# Fitting an antibody to the loops of a thioesterase domain

The target is a thioesterase domain-containing protein from Pseudomonadota: MQHEGFAELVGFEIFPKSDGTSTGTLEVQKEHLNPNGVVHGGALFTLLDTCLGAALMQRLDTGEICATLQISMNFLKPVFTGTVECRAHVVSKGKRIGNVRGELYVGEKLVGTADGNFAIMQPSK

The starting binder is an antibody Fv, a pair of heavy and light variable domains: VH: QVQLVQSGAEVKKPGASVKVSCKAFGYTFTDYFIHWVRQAPGQGLEWVGWISHDGDWTRYAQKFQGRVTMTRDTSISTAYMELSRLRSDDTAVYYCARHNFWLEGSPLDYWGQGTMVTVSS VL: DIQMTQSPSSVSASVGDRVTIACQASQSIENYLNWYQQRPGKAPQLLIYKASTLYSGVPSRFSGSGSGTDFTLTINSLQPEDFATYYCQQQYLGTFTFGGGTKLEIK

Predicted complex (target, then binder):
């Protein structure tokens, strides 16, 4: 699933699955780098936020949406090149809050982890 | 005292490979990237690529992509550059240089003495 | 690719002269520009980094200026040991490119 707007601007794709998981990919380009040549944490965070939210969206009832409340991210290794893959899964889903976790990889190298909480809402209510 | 000591001169035929070493002294090897820069006789400096402090990452100039491999062995504080499918225009002095990547804007502050690689039929 | 154009390619000057060497980037590199000196048969040696910061132990007759795309190296009151080739080098966005060099020769 391709996200318009900010996801398109950053240049990543998200592939949610019906089992409450999601993956996402970002092909590193020079526009993702800080001046020192490391992938900006904001690019990684955006990929991760979107991927986590997409995983939770697969577990929502018709008419529900989710929005980010909080994400705590650990940047474990700097990223310089390649394709960043986010792997996300829903940990817990209640009525109003979903908890989702994710990891970031480059190849088999774990480069980041995250834990996030998302509000679950019904628009038009 | 910081020092980078490179392997000796090499003479190769076209189509062969060469592997140049760069041994580091006087600093914490795993805190620094190693860059490779070459200089053909009578010509300017040309960046070849770098290998990260831990060896997990490399970046190569487009010209060398597919022909160069950079590695490092942290147990002996040594970096390597291997260039394959050599051509006569690969004849150059190959330098290693260190880079404190963790300090924003830091330069290539210490250089090896250079290794002459001559490619001739 | 960020291309670095250095001018002049060579310059002749006398001891005591003031020399200015220019370096132009094909796009803004902010202040991520370094200058190196290379004497014949020797490895390059760092002079200036971040466009204008003098490296430790480099004589104060060397100075650098500029930002964005246009940079200069200035040598005031040339000394005999300054006759060498000078290179600029950019390190913006994880890329690394050298200028073509400027050979400073004794007149």
């Amino acid at each position: 699933m391709q996200h318009e707007g900010f996801a398109e601007l950053v240049g990543f794709e998200i592939f949610p699955k019906s089992d409450g998981t999601s993956t996402g990919t970002l092909e590193v380009q020079k526009e993702h780098l800080n001046p020192n040549g490391v992938v900006h944490g904001g690019a990684l965070f955006t990929l991760l936020d979107t991927c986590l939210g997409a995983a939770l969206m697969q577990r929502l009832d018709t008419g529900e949406i989710c929005a980010t409340l909080q994400i705590s991210m650990n940047f474990l290794k700097p990223v310089f090149t390649g394709t960043v893959e986010c792997r996300a899964h829903v940990v817990s889903k209640g009525k109003r809050i979903g908890n989702v976790r994710g990891e970031l990889y480059v190849g088999e190298k774990l480069v980041g982890t995250a834990d996030g909480n998302f509000a679950i809402m019904q628009p038009s209510k | 005292q910081v020092q980078l000591v490179q392997s000796g001169a090499e003479v190769k035929k076209p189509g062969a490979s060469v592997k140049v070493s760069c041994k580091a002294f006087g600093y914490t090897f795993t805190d620094y990237f190693i860059h490779w820069v070459r200089q053909a006789p009578g010509q300017g400096l040309e960046w070849v690529g770098w290998i990260s402090h831990d060896g997990d990452w490399t970046r190569y100039a487009q010209k060398f992509q597919g022909r160069v491999t950079m590695t490092r062995d942290t147990s002996i504080s040594t970096a390597y550059m291997e260039l394959s499918r050599l051509r006569s225009d690969d004849t150059a002095v190959y330098y290693c240089a260190r880079h404190n990547f963790w300090l924003e804007g830091s330069p290539l502050d210490y250089w090896g003495q250079g290794t002459m690689v001559t490619v001739s039929s | 690719d960020i291309q670095m154009t250095q001018s002049p390619s060579s310059v002749s000057a006398s001891v005591g002269d003031r020399v200015t060497i220019a370096c132009q980037a094909s796009q803004s590199i902010e202040n991520y520009l370094n200058w190196y000196q290379q004497r014949p048969g020797k490895a390059p040696q760092l002079l200036i980094y971040k466009a204008s910061t003098l490296y430790s132990g480099v004589p104060s007759r060397f100075s650098g200026s500029g930002s964005g795309t246009d940079f200069t190296l200035t040598i005031n009151s040339l000394q005999p040991e300054d006759f060498a080739t000078y290179y600029c080098q950019q390190q913006y966005l994880g890329t690394f490119t050298f200028g073509g060099g400027t050979k400073l020769e004794i007149k």

Residues are numbered sequentially along each chain, with no antibody numbering scheme. All structures and outcomes here are computed predictions, untested by experiment.

The site is built mainly from two target loops. The heavy chain meets the one spanning Lys77 to Thr81, gathering its Phe33, Trp50, Trp57 and Phe101 around target Phe80. The light chain meets the one spanning Leu33 to Val38, with its Tyr32, Tyr92 and Leu93 beside target Pro35. Each step mutates the best design so far, initially the starting antibody.

## The side chains around target Pro35 and Phe80

Step 1 makes light L93V and G94S, giving what is predicted to be a far poorer binder. Light Leu93 originally rests against target Leu33 and shares a backbone hydrogen bond with Pro35, while light Gly94 skims the same loop. The variant has no reliable pose, so its contacts are unknown. Valine branches close to the backbone and serine is less flexible than glycine, so either might distort the binder's loop.

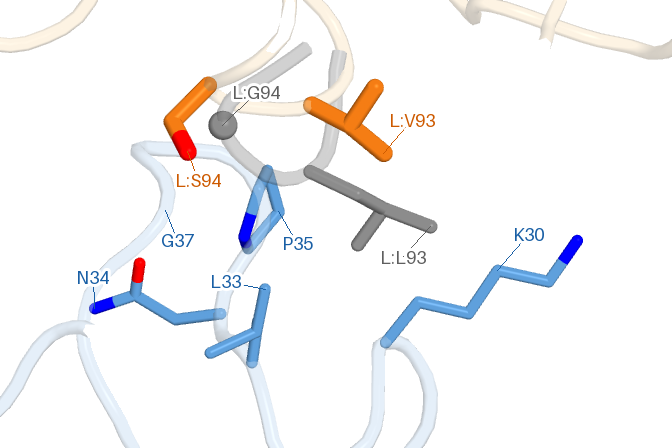
Light L93V and G94S, overlaid on the earlier pose near target Leu33, Pro35 and Gly37, with old side chains gray, new ones orange and target residues blue. The close-ups each come from a single predicted structure, whose polar contacts are dashed; the text counts only contacts that most of the models share.

Step 2 combines heavy W57K, F101Y and W102M with light L93Y, and predicted affinity declines sharply. Heavy Trp57 normally covers target Val79, Phe80, Thr81, Val106 and Lys109, and heavy Trp102 lies against target Pro78. Lysine at 57 would replace a broad ring with a positive charge near a target lysine. That is a plausible cost, but with no dependable structure and several contacts altered together, the cause stays open.

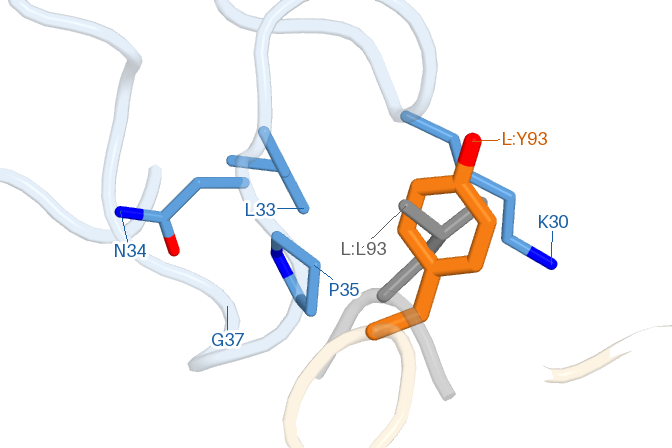
Light L93Y beside target Leu33, Asn34 and Pro35.

Step 3 tests heavy F101A alone; computed affinity falls far below that of the starting design. Heavy Phe101 touches both target loops, at Asn36 and Val38 on one and Phe80 on the other, and its backbone hydrogen-bonds to Asn36. With alanine, the antibody cannot be placed confidently. A methyl group cannot fill the space of a ring, which suggests that this bridging side chain helps anchor the complex.

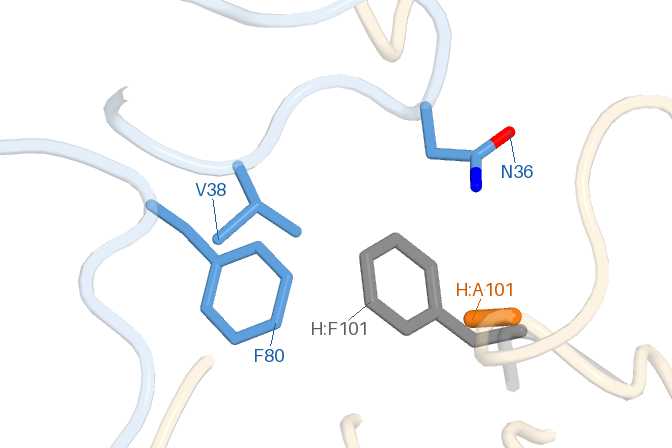
Heavy F101A among target Asn36, Val38 and Phe80.

Step 4 brings heavy D56P and R59F together with light Y32R and L93M, and its modelled binding greatly underperforms the start. Heavy Arg59 donates a hydrogen bond to the backbone of target Phe80, which a phenylalanine side chain cannot do. Proline at heavy 56 could also constrain its loop. No convincing pose emerges, and none of the mutations can be blamed individually.

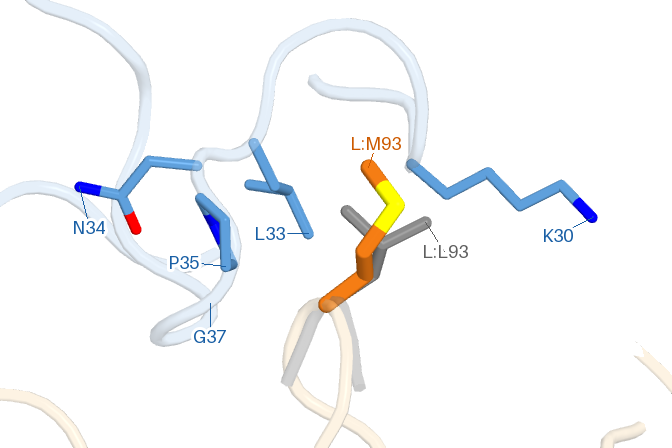
Light L93M next to target Leu33, Pro35 and Gly37.

In step 5, heavy W50V, F101I and W102K plus light L93W are predicted to weaken the association severely. The original heavy residues press aromatic rings against target Phe80 and Pro78. The variant strips out those rings, adds bulk near target Leu33 and has no clear binding mode. Lost packing, crowding or both could be responsible.

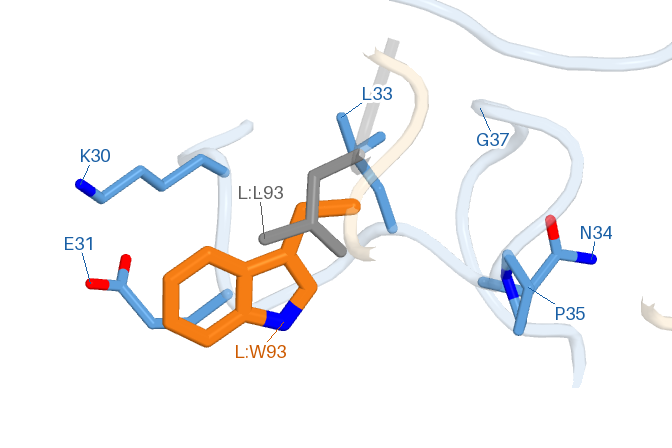
Light L93W with target Lys30, Leu33 and Pro35.

Step 6 pairs heavy W57L with light Y92I, and the result is expected to be a much poorer binder. Heavy Trp57 spreads over the patch around target Val79, while light Tyr92 leans on target Pro35. The replacements are hydrophobic, yet they yield no trustworthy pose. Perhaps at least one of these surfaces needs a flat ring, a shape that often packs well against proline and other nonpolar groups.

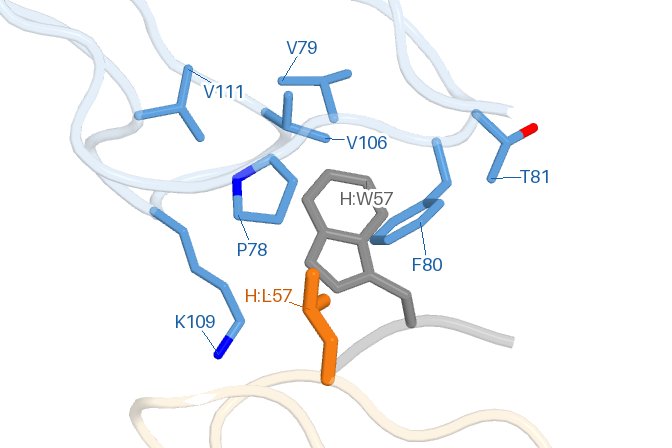
Heavy W57L facing target Val79, Phe80, Thr81 and Val106.

## The heavy-chain loops beside target Lys77 and Pro78

Step 7 makes heavy D56E, and predicted affinity holds steady. The aspartate only grazes target Lys77 and Lys109, whereas the longer glutamate forms a salt bridge with Lys77. Elsewhere, light Leu93 loses its packing against target Leu33. The changes may cancel, or an exposed salt bridge may gain little over contact with water. The mutation is not carried forward.

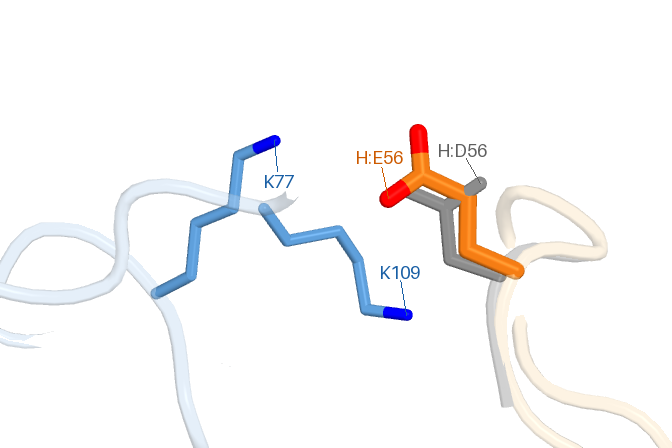
Heavy D56E near target Lys77 and Lys109.

Step 8 tries heavy D31E and W57Y; computed affinity drops steeply relative to the start. Heavy Asp31 has no persistent target contact, so suspicion falls on position 57, where tyrosine would shrink the ring and bring a hydroxyl to a largely nonpolar patch. This is only an inference, since the mutations come together and the variant's placement is uncertain.

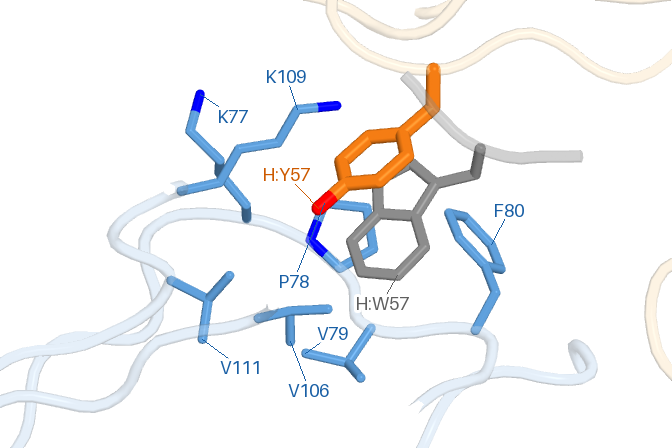
Heavy W57Y beside target Val79, Phe80, Val106 and Lys109.

Step 9 combines heavy F101L, W102G and E104F with light Y32H, and its modelled binding trails the starting design by a wide margin. Leucine offers less surface to target Val38 and Phe80, and glycine leaves no side chain to meet target Pro78. Heavy Glu104 originally just brushes target Asn36. Without a reliable complex, these effects cannot be separated from the light-chain change beside target Pro35.

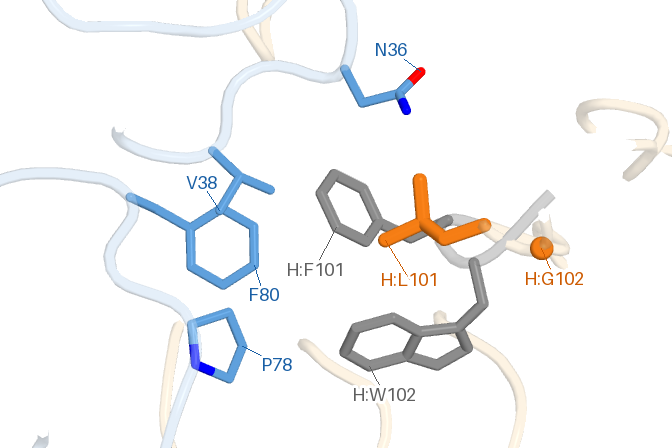
Heavy F101L and W102G with target Asn36, Val38, Pro78 and Phe80.

In step 10, heavy H53Y strengthens the predicted association relative to the start. Histidine makes no lasting contact here, but tyrosine packs against target Pro78. The larger ring probably closes a gap, adding a contact without replacing any established one. This variant becomes the best design so far.

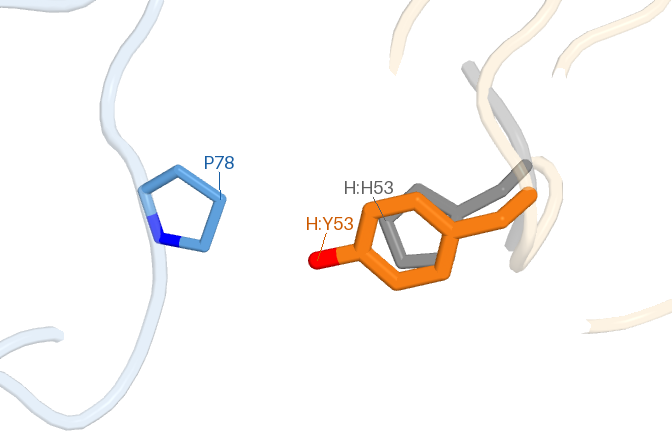
Heavy H53Y next to target Pro78.

## From target Pro35 across to Thr81

Step 11 adds heavy D56G and F101M with light Y32R and Y92L, making a far poorer predicted binder than the best design so far. Heavy Phe101 and light Tyr92 give up the rings that meet target Phe80 and Pro35, respectively, and no credible pose remains. The result fits the lesson of heavy F101A, although methionine is not tested alone.

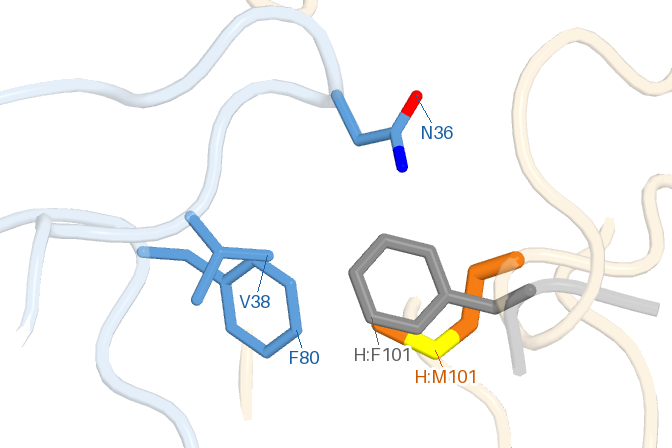
Heavy F101M among target Asn36, Val38 and Phe80.

Step 12 makes only light L93W, and expected affinity declines greatly. In the best design so far, light Leu93 holds target Pro35 through a backbone hydrogen bond. Tryptophan has the same backbone atoms, yet the variant finds no well-defined pose. Its bulk probably prevents the close approach that bond requires, so a backbone contact can still depend on the side chain.

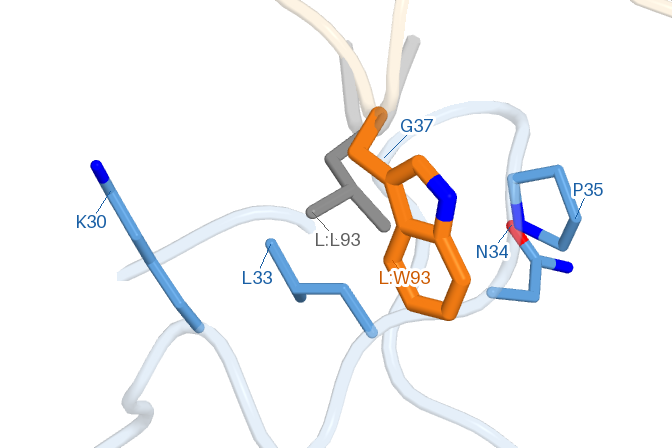
Light L93W beside target Leu33, Asn34, Pro35 and Gly37.

Step 13 introduces heavy W57F and H99F with light Y32R and Q91E; predicted affinity rises above that of the best design so far. Heavy Phe57 keeps the tryptophan's packing against target Val79, Phe80, Thr81 and Val106, and also reaches Lys77. Light Arg32 stays against target Pro35 and adds a hydrogen bond to Asn36. Heavy 99 still has no stable contact, and light 91 still only grazes target Pro35.

Nearby, heavy Asp54 gains a salt bridge to target Lys77, while target Thr81 picks up a backbone hydrogen bond from heavy Thr58 and packing from heavy Arg59. The smaller ring may let this loop settle closer, but no single mutation can claim the gain. All four are kept, including light Y32R, whose earlier appearances in steps 4 and 11 show how little a combination says about one member.

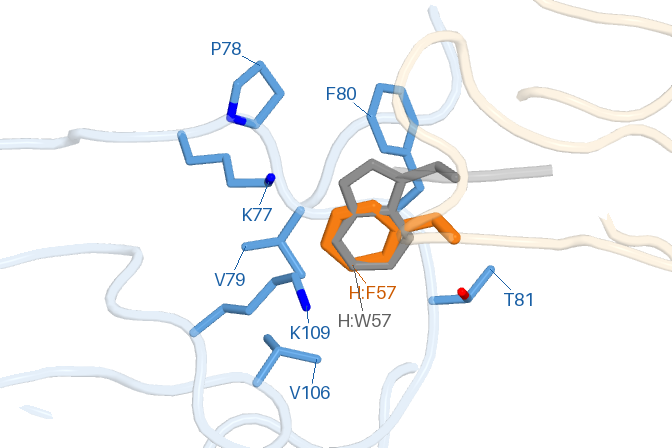
Heavy W57F facing target Lys77, Val79, Phe80, Thr81 and Val106.

Step 14 makes heavy R59I and the reversion light E91Q, and its modelled binding outperforms the best design so far. Isoleucine keeps the packing against target Thr81 but gives up arginine's hydrogen bond to the Phe80 backbone. Heavy Thr58 loses its bond to target Thr81 too, and light 91 remains marginal. In exchange, heavy Phe101 reaches target Pro78 and light Glu30 meets target Pro35. Better packing may outweigh the lost bonds, though removing the charge at light 91 could also contribute. Both mutations are kept.

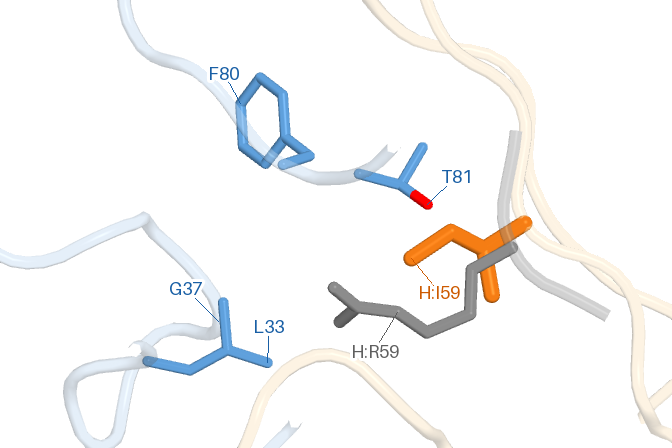
Heavy R59I with target Leu33, Gly37, Phe80 and Thr81.

## The whole interface

The best design overall comes from step 14 and carries heavy H53Y, W57F, R59I and H99F with light Y32R. It is predicted to bind far better than the start, with a confidently modelled interface.

Its sequence is: VH: QVQLVQSGAEVKKPGASVKVSCKAFGYTFTDYFIHWVRQAPGQGLEWVGWISYDGDFTIYAQKFQGRVTMTRDTSISTAYMELSRLRSDDTAVYYCARFNFWLEGSPLDYWGQGTMVTVSS VL: DIQMTQSPSSVSASVGDRVTIACQASQSIENRLNWYQQRPGKAPQLLIYKASTLYSGVPSRFSGSGSGTDFTLTINSLQPEDFATYYCQQQYLGTFTFGGGTKLEIK

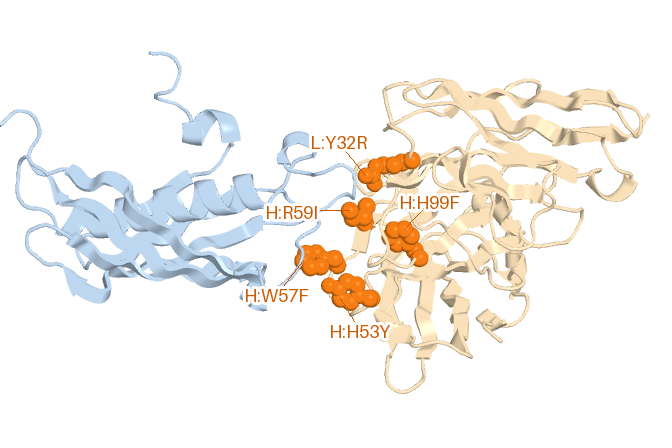
The final complex, with the target pale blue, the binder pale orange and side chains that differ from the start as orange spheres.

The predictions favor an aromatic cluster around target Phe80, supplied by heavy Phe33, Trp50, Phe57 and Phe101. The evidence is clearest for heavy Phe101, which spans both target loops. Heavy 57 accommodates tryptophan or phenylalanine, while lysine, leucine and tyrosine appear only in unfavorable combinations. Tyrosine is preferred to histidine at heavy 53, although its contact with target Pro78 does not persist in the final model.

Around this core, the favored design places acidic heavy Asp54 and Asp56 against target Lys77, and nonpolar heavy Ile59 against target Thr81. Lengthening heavy 56 to glutamate brings no predicted gain. Light Glu30, Arg32 and Tyr92 surround target Pro35, with the arginine also bonding to target Asn36, and light Leu93 provides a backbone hydrogen bond and packing against target Leu33.

The predictions argue against shrinking heavy Phe101, putting tryptophan at light 93 or removing several contacting rings at once. They favor keeping the aromatic core and extending the packing at its edges.